Mutating a minibinder against a PadR family regulator

Target, a PadR family transcriptional regulator from Devosiaceae (possibly one domain of it): MGRRGFGGRGGPGGPGGAGGFGGDWGRFGDNLRIGRMLASGDLRLVALYLIEEQPRHGYDLIKAIEEKSHGLYSPSPGVIYPALTYLEEAGYATASQEGNKKAYTITEEGRTYLNDNREAVASTLDFLGKAGERAKEMREHMEARGGRDRDIPGVLPEVNEARRALKSAIASAVRGSEDQQRRLAEVLRRAAEEIGKDDVDL

Starting design, an 83-residue minibinder: SKKELKKKIKEVKKALKKLFKETGEKEDKKTLKKYKKLLKKAEKLEKENKGEPEPDEELEFLLLQLQLGIYAFAYAKGIKIDF

Folding the sequences together gives this model.
């Protein structure tokens, strides 16, 4: 199986599709749609790889894929369970009942199939891991920017300086006791009330 | 770190050159040209930040976006890249 035979992974809307990477930078920061980029065969191979690591229940697979992708991709039950059914019917995995749930174990035929496709599964795992790590870093970067006040345009520099100093003090108090945090909340409430009066005065 | 950002710029540039070489479709080359423009912006930001003690936050974010876009582009096209 050649990776090039997949052509346009994620269907007709690959990287060059309408509004893709060039027009939709926020798409990778807001709502990356990895499920549209993975072919069904890619998911089957990833599932089989994870079953080879250890026998797993279906929802354990969902969590394992989420972990491998650093939170970027979590397949739905409607996507993962058809993949498991395929593996069982193809003879690549067997299911055994463990209480109310099925546990899936790889077969010798499954190991052979996985070995024949090691390059493809390695490519998919590498993508999920690297893309996931970058997406996680972007989310953390955006949270830091959202949590750090950016300068308000159009006000005096000393206002922005005071805002940054206040943010610093809040961060310090968050690491303090509950009593310190309650006092902080009261101070912030009063400051907000006083600022409202100043808007009227000016 | 600033040292790591310089390394990332080099890696992104190398990856984009490879993607241009291995990509023939007109629409895909349009996407890569947009990435190239963003890379030039990143190089400009890095130059402008040389006298500063801290890395430029806009540059950091831009490089993360470029890396993610390149990873996704390369995966969809079956092109291997190193970073």
């Amino acid at each position: 199986m050649g990776r090039r035979g997949f052509g346009g992974r994620g269907g007709p809307g690959g990287p060059g599709g309408a509004g893709g990477f060039g027009g939709d930078w926020g798409r990778f920061g807001d709502n990356l749609r990895i499920g549209r980029m993975l072919a069904s065969g890619d998911l089957r191979l990833v599932a089989l790889y994870l079953i080879e690591e250890q026998p797993r229940h279906g929802y354990d697979l969902i969590k394992a894929i989420e972990e491998k992708s650093h939170g970027l991709y979590s397949p739905s039950p409607g996507v993962i369970y058809p993949a498991l059914t395929y593996l069982e019917e193809a003879g690549y995995a067997t299911a055994s009942q463990e209480g109310n749930k099925k546990a899936y174990t790889i077969t010798e035929e499954g190991r052979t199939y996985l070995n024949d496709n090691r390059e493809a599964v390695a490519s998919t795992l590498d993508f999920l891991g690297k893309a996931g790590e970058r997406a996680k870093e972007m989310r953390e970067h955006m949270e830091a920017r959202g949590g750090r006040d950016r300068d308000i345009p159009g006000v005096l520099p000393e206002v922005n300086e005071a805002r940054r100093a206040l943010k610093s003090a809040i961060a310090s108090a968050v690491r303090g006791s509950e009593d310190q945090q309650r006092r902080l909340a009261e101070v912030l409430r009063r400051a907000a009330e006083e600022i409202g009066k100043d808007d009227v005065d000016l | 770190s600033k040292k790591e950002l310089k390394k990332k710029i080099k890696e992104v540039k190398k990856a984009l050159k490879k993607l241009f070489k291995e990509t023939g479709e007109k629409e895909d080359k349009k996407t890569l040209k947009k990435y190239k423009k963003l890379l030039k912006k990143a190089e400009k930001l890095e130059k402008e930040n040389k006298g500063e003690p801290e890395p430029d936050e806009e540059l950091e974010f831009l490089l993360l976006q470029l890396q993610l876009g390149i990873y996704a582009f390369a995966y969809a096209k079956g092109i291997k890249i190193d970073f």

The binder's third helix lies against a largely helical site that includes target residues Met37, Asp42, Phe127, Arg134, Met138 and His141, beside a glycine-rich loop bearing Phe21 and Trp25. All structures and effects on binding here are computed from a model of the interface, and none is measured. Each design mutates the binder and is compared with the incumbent, the best design so far.

Q: What follows from Glu27 to Asn with Gln65 to Ala?

A: Predicted binding is about the same, so the starting design stays. Position 27, in helix 2, has no steady contact either way. In helix 3, Ala65 keeps target Met138 and trades Trp25 for Phe28. The pose shifts, and binder Lys13 pairs with target Asp24, to no net benefit.

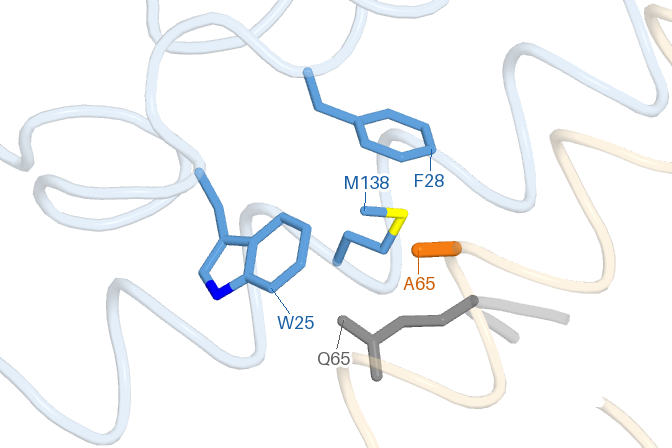
Gln65 to Ala near target Trp25, Phe28 and Met138, with the old side chain gray, the new one orange and target residues blue. Throughout, dashed lines are the polar contacts of just the one model drawn; only those that persist from model to model count as bonds in the text.

Q: What does Leu64 to Tyr do?

A: It makes a far better predicted binder and becomes the incumbent. Midway along helix 3, leucine lay against target Glu137, Met138 and His141. In a shifted pose, tyrosine meets target Trp25, Arg134, Ala135 and Met138 and hydrogen-bonds to the Gly26 backbone. The longer ring with its polar tip probably helps by bridging the target's helix and loop.

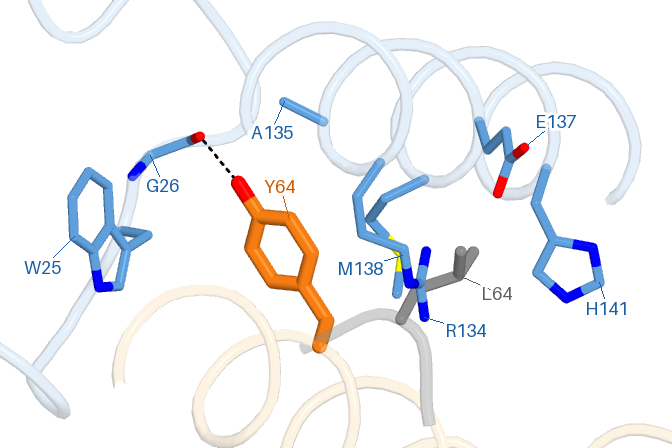
Leu64 to Tyr, with target Trp25, Gly26, Arg134 and Met138.

Q: How does Glu60 to Ser fare?

A: It is an equally good predicted binder and is not kept. Glutamate, early in helix 3, hydrogen-bonded to target His141 and formed a salt bridge with Arg145; serine only grazes Met138. Those polar links appear dispensable, perhaps because water competes for them.

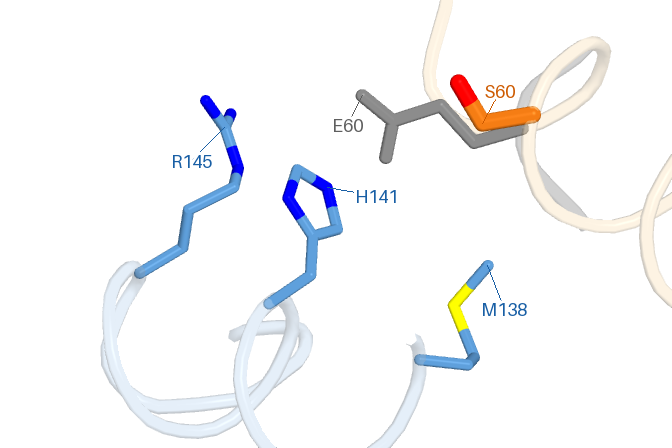
Glu60 to Ser, with target Met138, His141 and Arg145.

Q: What about Leu68 to Ile with Tyr71 to Leu?

A: This is a better predicted binder, and both mutations carry forward. As the pose shifts, position 68 keeps target Arg134 and exchanges Trp25 and Ala131 for Phe28 and Ala135. A turn along the helix, Leu71 covers target Phe127, Lys130 and Ala131 just as tyrosine did. Compact aliphatic groups may fit this stretch more closely, but neither mutation can be credited alone.

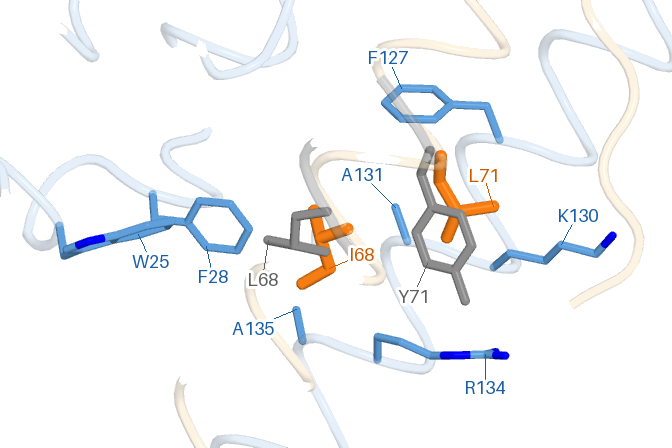
Leu68 to Ile and Tyr71 to Leu, with target Phe28, Phe127, Lys130 and Arg134.

Q: What happens with Glu60 to Lys and Tyr75 to Ile?

A: The result is a far poorer predicted binder, with no reliable placement on the target, and it is dropped. Tyr75, late in helix 3, lay against target Leu38, Ser123, Thr124 and Phe127 and hydrogen-bonded to Asp42 and Thr124. Isoleucine cannot make those bonds. Lys60 also puts positive charge where glutamate paired with target Arg145, so either mutation could be responsible.

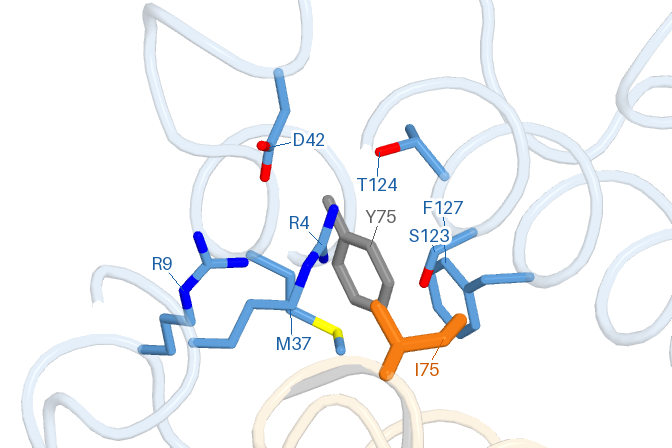
Tyr75 to Ile, overlaid on the earlier pose, with target Asp42, Thr124 and Phe127.

Q: And Glu58 to Ile with Glu60 to Gln?

A: Predicted binding hardly moves, and the incumbent stays. Neither residue at 58, in helix 3, makes a steady contact. Gln60 gives up the salt bridge to target Arg145 and rests on His141, again suggesting that this charge is optional.

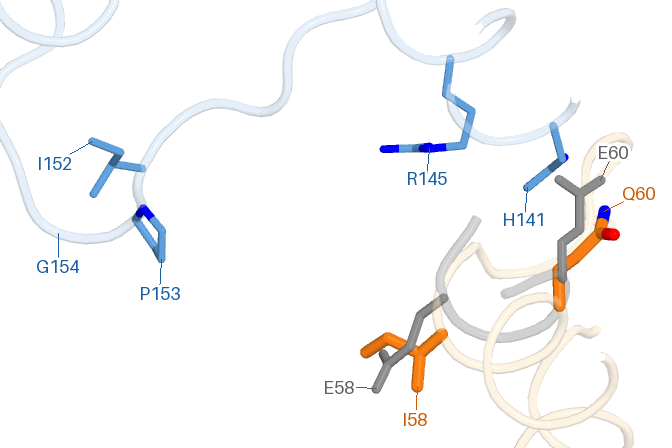
Glu60 to Gln and Glu58 to Ile, with target His141 and Arg145.

Q: What comes of Gln65 to Met with Ala76 to Glu?

A: The pair gives a poorer predicted binder and is set aside. Met65 keeps target Trp25 and adds Phe21. At 76, late in helix 3, alanine grazed target Arg4 and glutamate grazes Met37. A charge beside that nonpolar residue may be costly, though the contacts do not settle the cause.

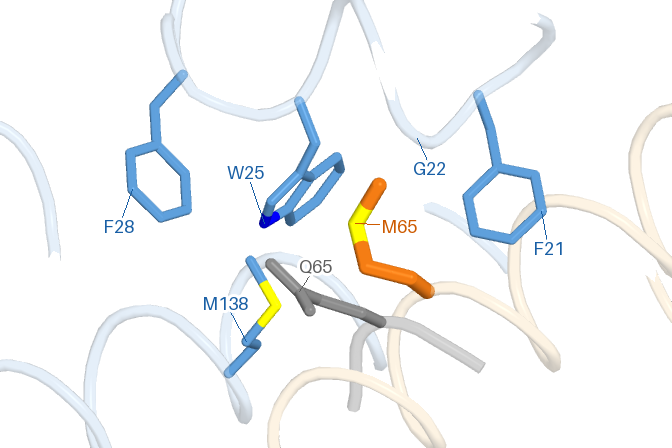
Gln65 to Met, with target Phe21, Trp25 and Phe28.

Q: How do Leu66 to Tyr and Tyr75 to Pro perform?

A: They yield a far poorer predicted binder with no dependable pose, so neither is kept. Leu66, in helix 3, had no steady contact to lose. Proline removes the ring and hydroxyl that engaged target Phe127, Asp42 and Thr124, and tends to break helices, making it the likelier cause.

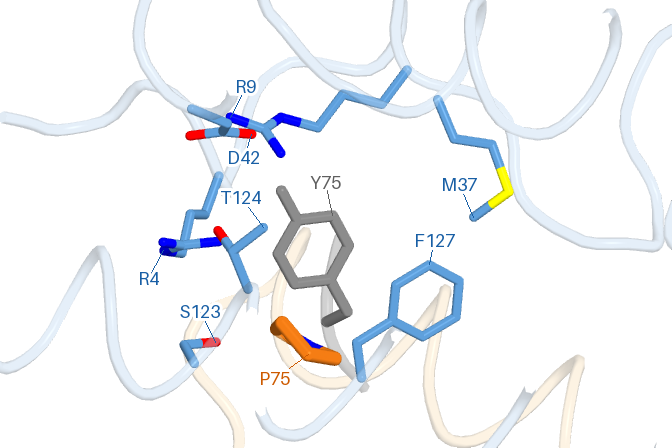
Tyr75 to Pro, overlaid on the earlier pose, with target Asp42, Thr124 and Phe127.

Q: What about Phe61 to Trp with Ala72 to Val?

A: The design is a comparable predicted binder, and the incumbent holds. Both positions are on helix 3. Trp61 keeps target Met138 but loses Trp25, while Val72 adds target Phe6 to Met37 and Phe127. In the shifted pose binder Ile68 loses target Arg134 and Ala135, so gains and losses may cancel.

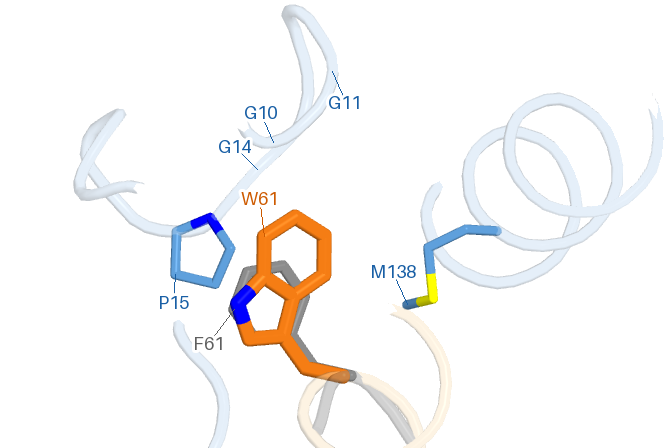
Phe61 to Trp, with the old binder overlaid on the new pose, near target Pro15 and Met138.

Q: What is the effect of Ile68 to Phe with Phe83 to Tyr?

A: This is a poorer predicted binder and is discarded. Phe68 keeps target Phe28 but leaves Arg134 and Ala135 for Gly29, Ile34 and Ala131. Binder Tyr75 loses its hydrogen bond to target Thr124, and Ala72 loses target Phe127. Terminal residue 83 only brushes the target either way, so the bulk at 68 may be displacing the helix.

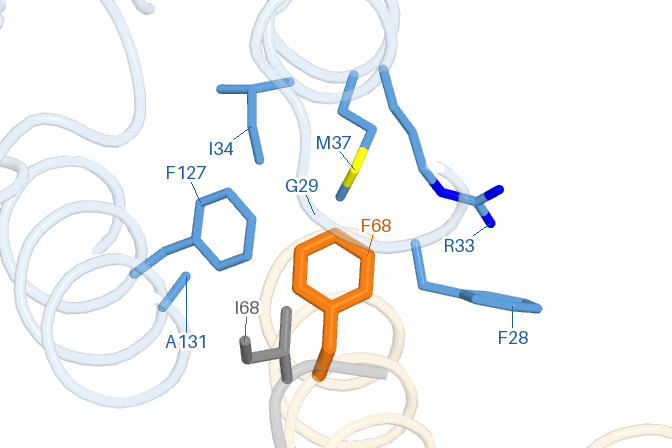
Ile68 to Phe, with target Phe28, Gly29, Ile34 and Ala131.

Q: Where do Glu54 to Met and Tyr64 to Arg lead?

A: They give a far poorer predicted binder that finds no convincing pose, and both are dropped. Glu54, in the loop before helix 3, formed a salt bridge with target Arg145, which methionine cannot. Tyr64 lay on target Arg134, Glu137, Met138 and His141, hydrogen-bonding to the last. Arginine there removes the ring and may repel Arg134, but the two effects cannot be separated.

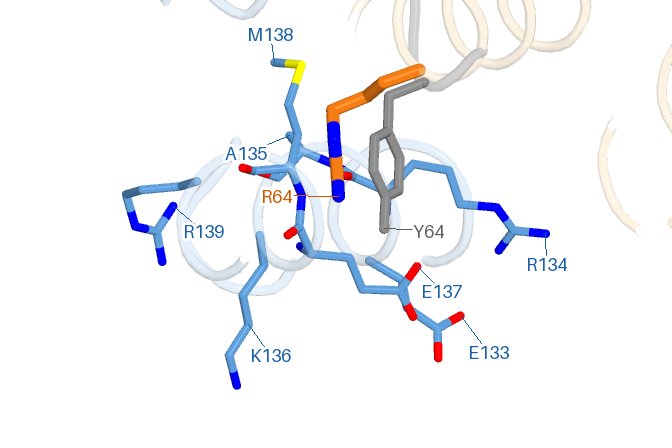
Tyr64 to Arg, overlaid on the earlier pose, with target Arg134, Glu137 and Met138.

Q: What do Glu58 to Ala and Gln65 to Asn do?

A: Predicted binding is essentially unchanged, and neither carries forward. Position 58 still has no steady partner. Gln65 rested on target Trp25, whereas the shorter asparagine only skims Trp25, Phe28 and Met138, so close packing here seems unnecessary.

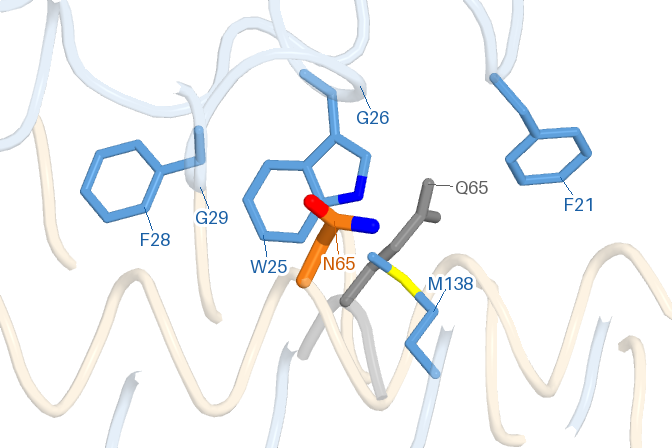
Gln65 to Asn, with target Trp25, Phe28 and Met138.

Q: How does Glu58 to Leu compare?

A: It ties with the incumbent as a predicted binder and is not kept. Leucine just reaches target Phe21, probably too lightly for its nonpolar surface to matter.

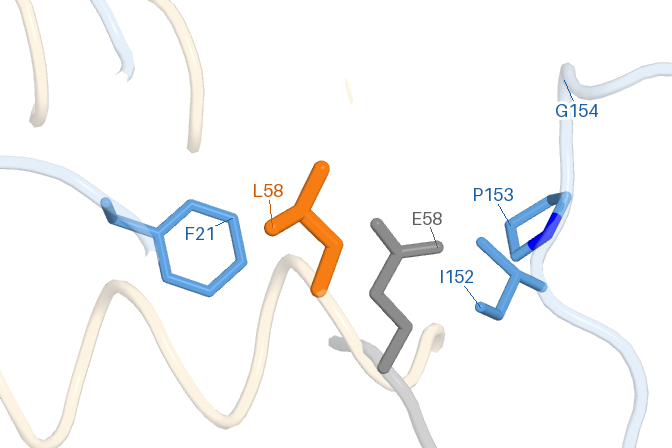
Glu58 to Leu, with target Phe21 and Pro153.

Q: And Leu66 to Ile?

A: The predicted binder is neither better nor poorer, so leucine stays. Neither isomer steadily touches the target. A shift brings binder Tyr35, Phe73 and Ala76 into contact with target Phe21, without a clear gain.

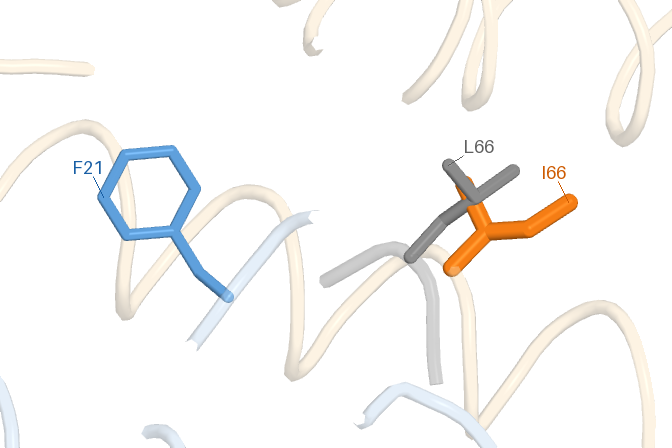
Leu66 to Ile, with target Phe21.

Q: What does Ile81 to Phe do?

A: Predicted binding stays level, and the incumbent remains. In the binder's tail, both side chains merely graze target Lys130, so the ring seems to find little to rest on.

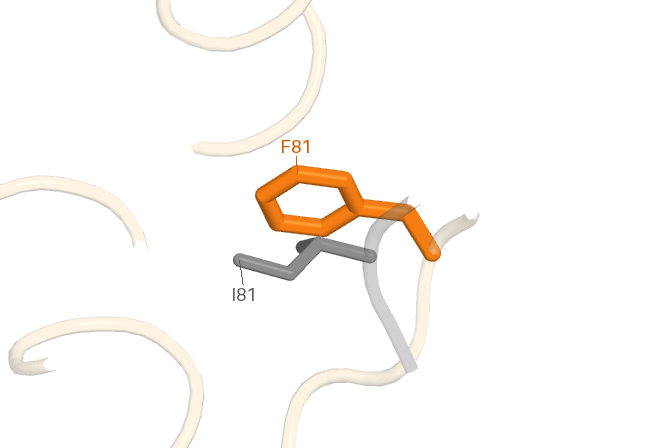
Ile81 to Phe, with no target residue close enough to be drawn.

Q: What follows from Glu58 to Leu with Tyr75 to Leu?

A: The design is a poorer predicted binder and is dropped. Leu58 alone was neutral, which points to position 75. Leu75 keeps target Ser123 and Phe127 but loses Leu38 and the hydrogen bonds to Asp42 and Thr124. Nonpolar bulk alone apparently cannot replace tyrosine's reach and hydroxyl.

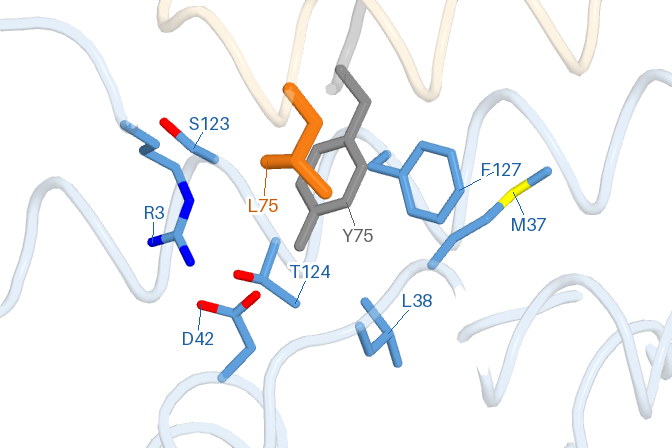
Tyr75 to Leu, with target Leu38, Asp42, Thr124 and Phe127.

Q: How do Glu57 to Asp and Ile68 to Val fare?

A: Together they make a better predicted binder, the new incumbent. Early in helix 3, Glu57 rested on target Met142; Asp57 hydrogen-bonds to His141 and forms a salt bridge with Arg145, which binder Glu60 gives up. Val68 moves from target Phe28, Arg134 and Ala135 to Trp25 and Ala131, and binder Lys8 pairs with target Glu137. The shorter side chains may let the helix settle closer, though their shares are unknown.

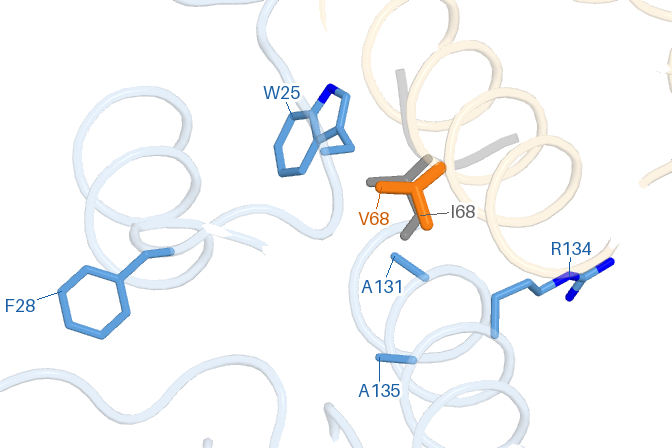
Ile68 to Val, with target Trp25, Phe28, Ala131 and Arg134.

Q: What about Gln67 to Glu?

A: It is a similar predicted binder and is not adopted. Both residues lie against target Arg134 from helix 3, and the added negative charge forms no salt bridge with it.

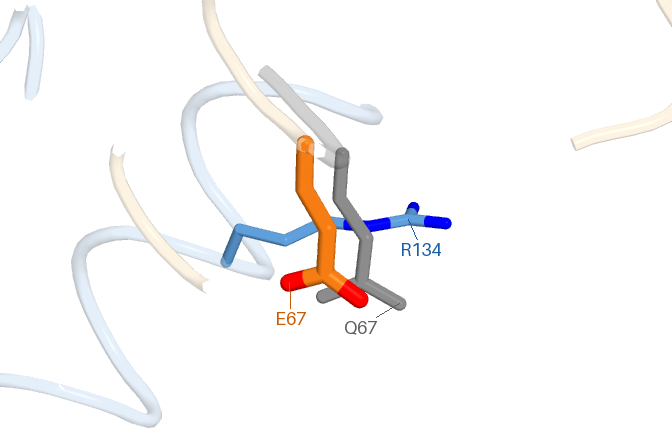
Gln67 to Glu, with target Arg134.

The best design carries Glu57 to Asp, Leu64 to Tyr, Leu68 to Val and Tyr71 to Leu. It is a far better predicted binder than the start, with a confidently modelled interface.

Final design: SKKELKKKIKEVKKALKKLFKETGEKEDKKTLKKYKKLLKKAEKLEKENKGEPEPDDELEFLLYQLQVGILAFAYAKGIKIDF

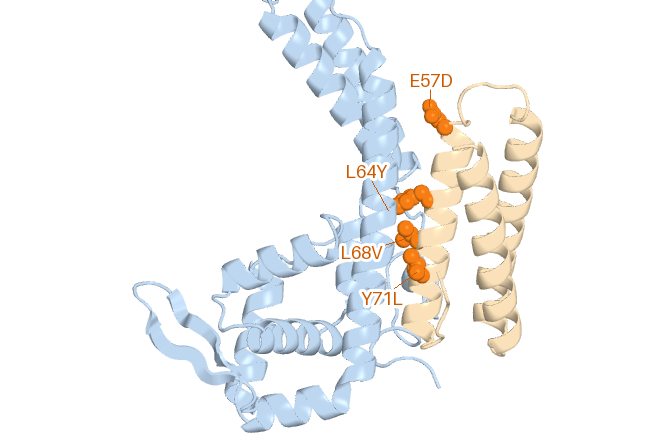
The final complex, with the target pale blue, the binder pale orange and side chains that differ from the start as orange spheres.

The predictions favor a binder helix anchored by two tyrosines. Tyr64 packs on target Arg134, Ala135 and Met138 and, in the final pose, hydrogen-bonds to Asp30. Tyr75 lies against target Met37, Leu38 and Phe127 and hydrogen-bonds to Asp42 and Thr124. Between them, compact nonpolar residues at 68, 71 and 72 suit the surface around target Trp25, Phe127 and Ala131. Aspartate at 57 complements target His141 and Arg145, although, like Val68 and Leu71, it was tried only in a pair.

Binder positions 58, 60, 65, 67 and 81 accept several or at least one substitution with little predicted change. The predictions argue most clearly against replacing Tyr75. With less certainty, since each came with another mutation, they also disfavor positive charge at 60 or 64, a bulky ring at 68 and glutamate at 76.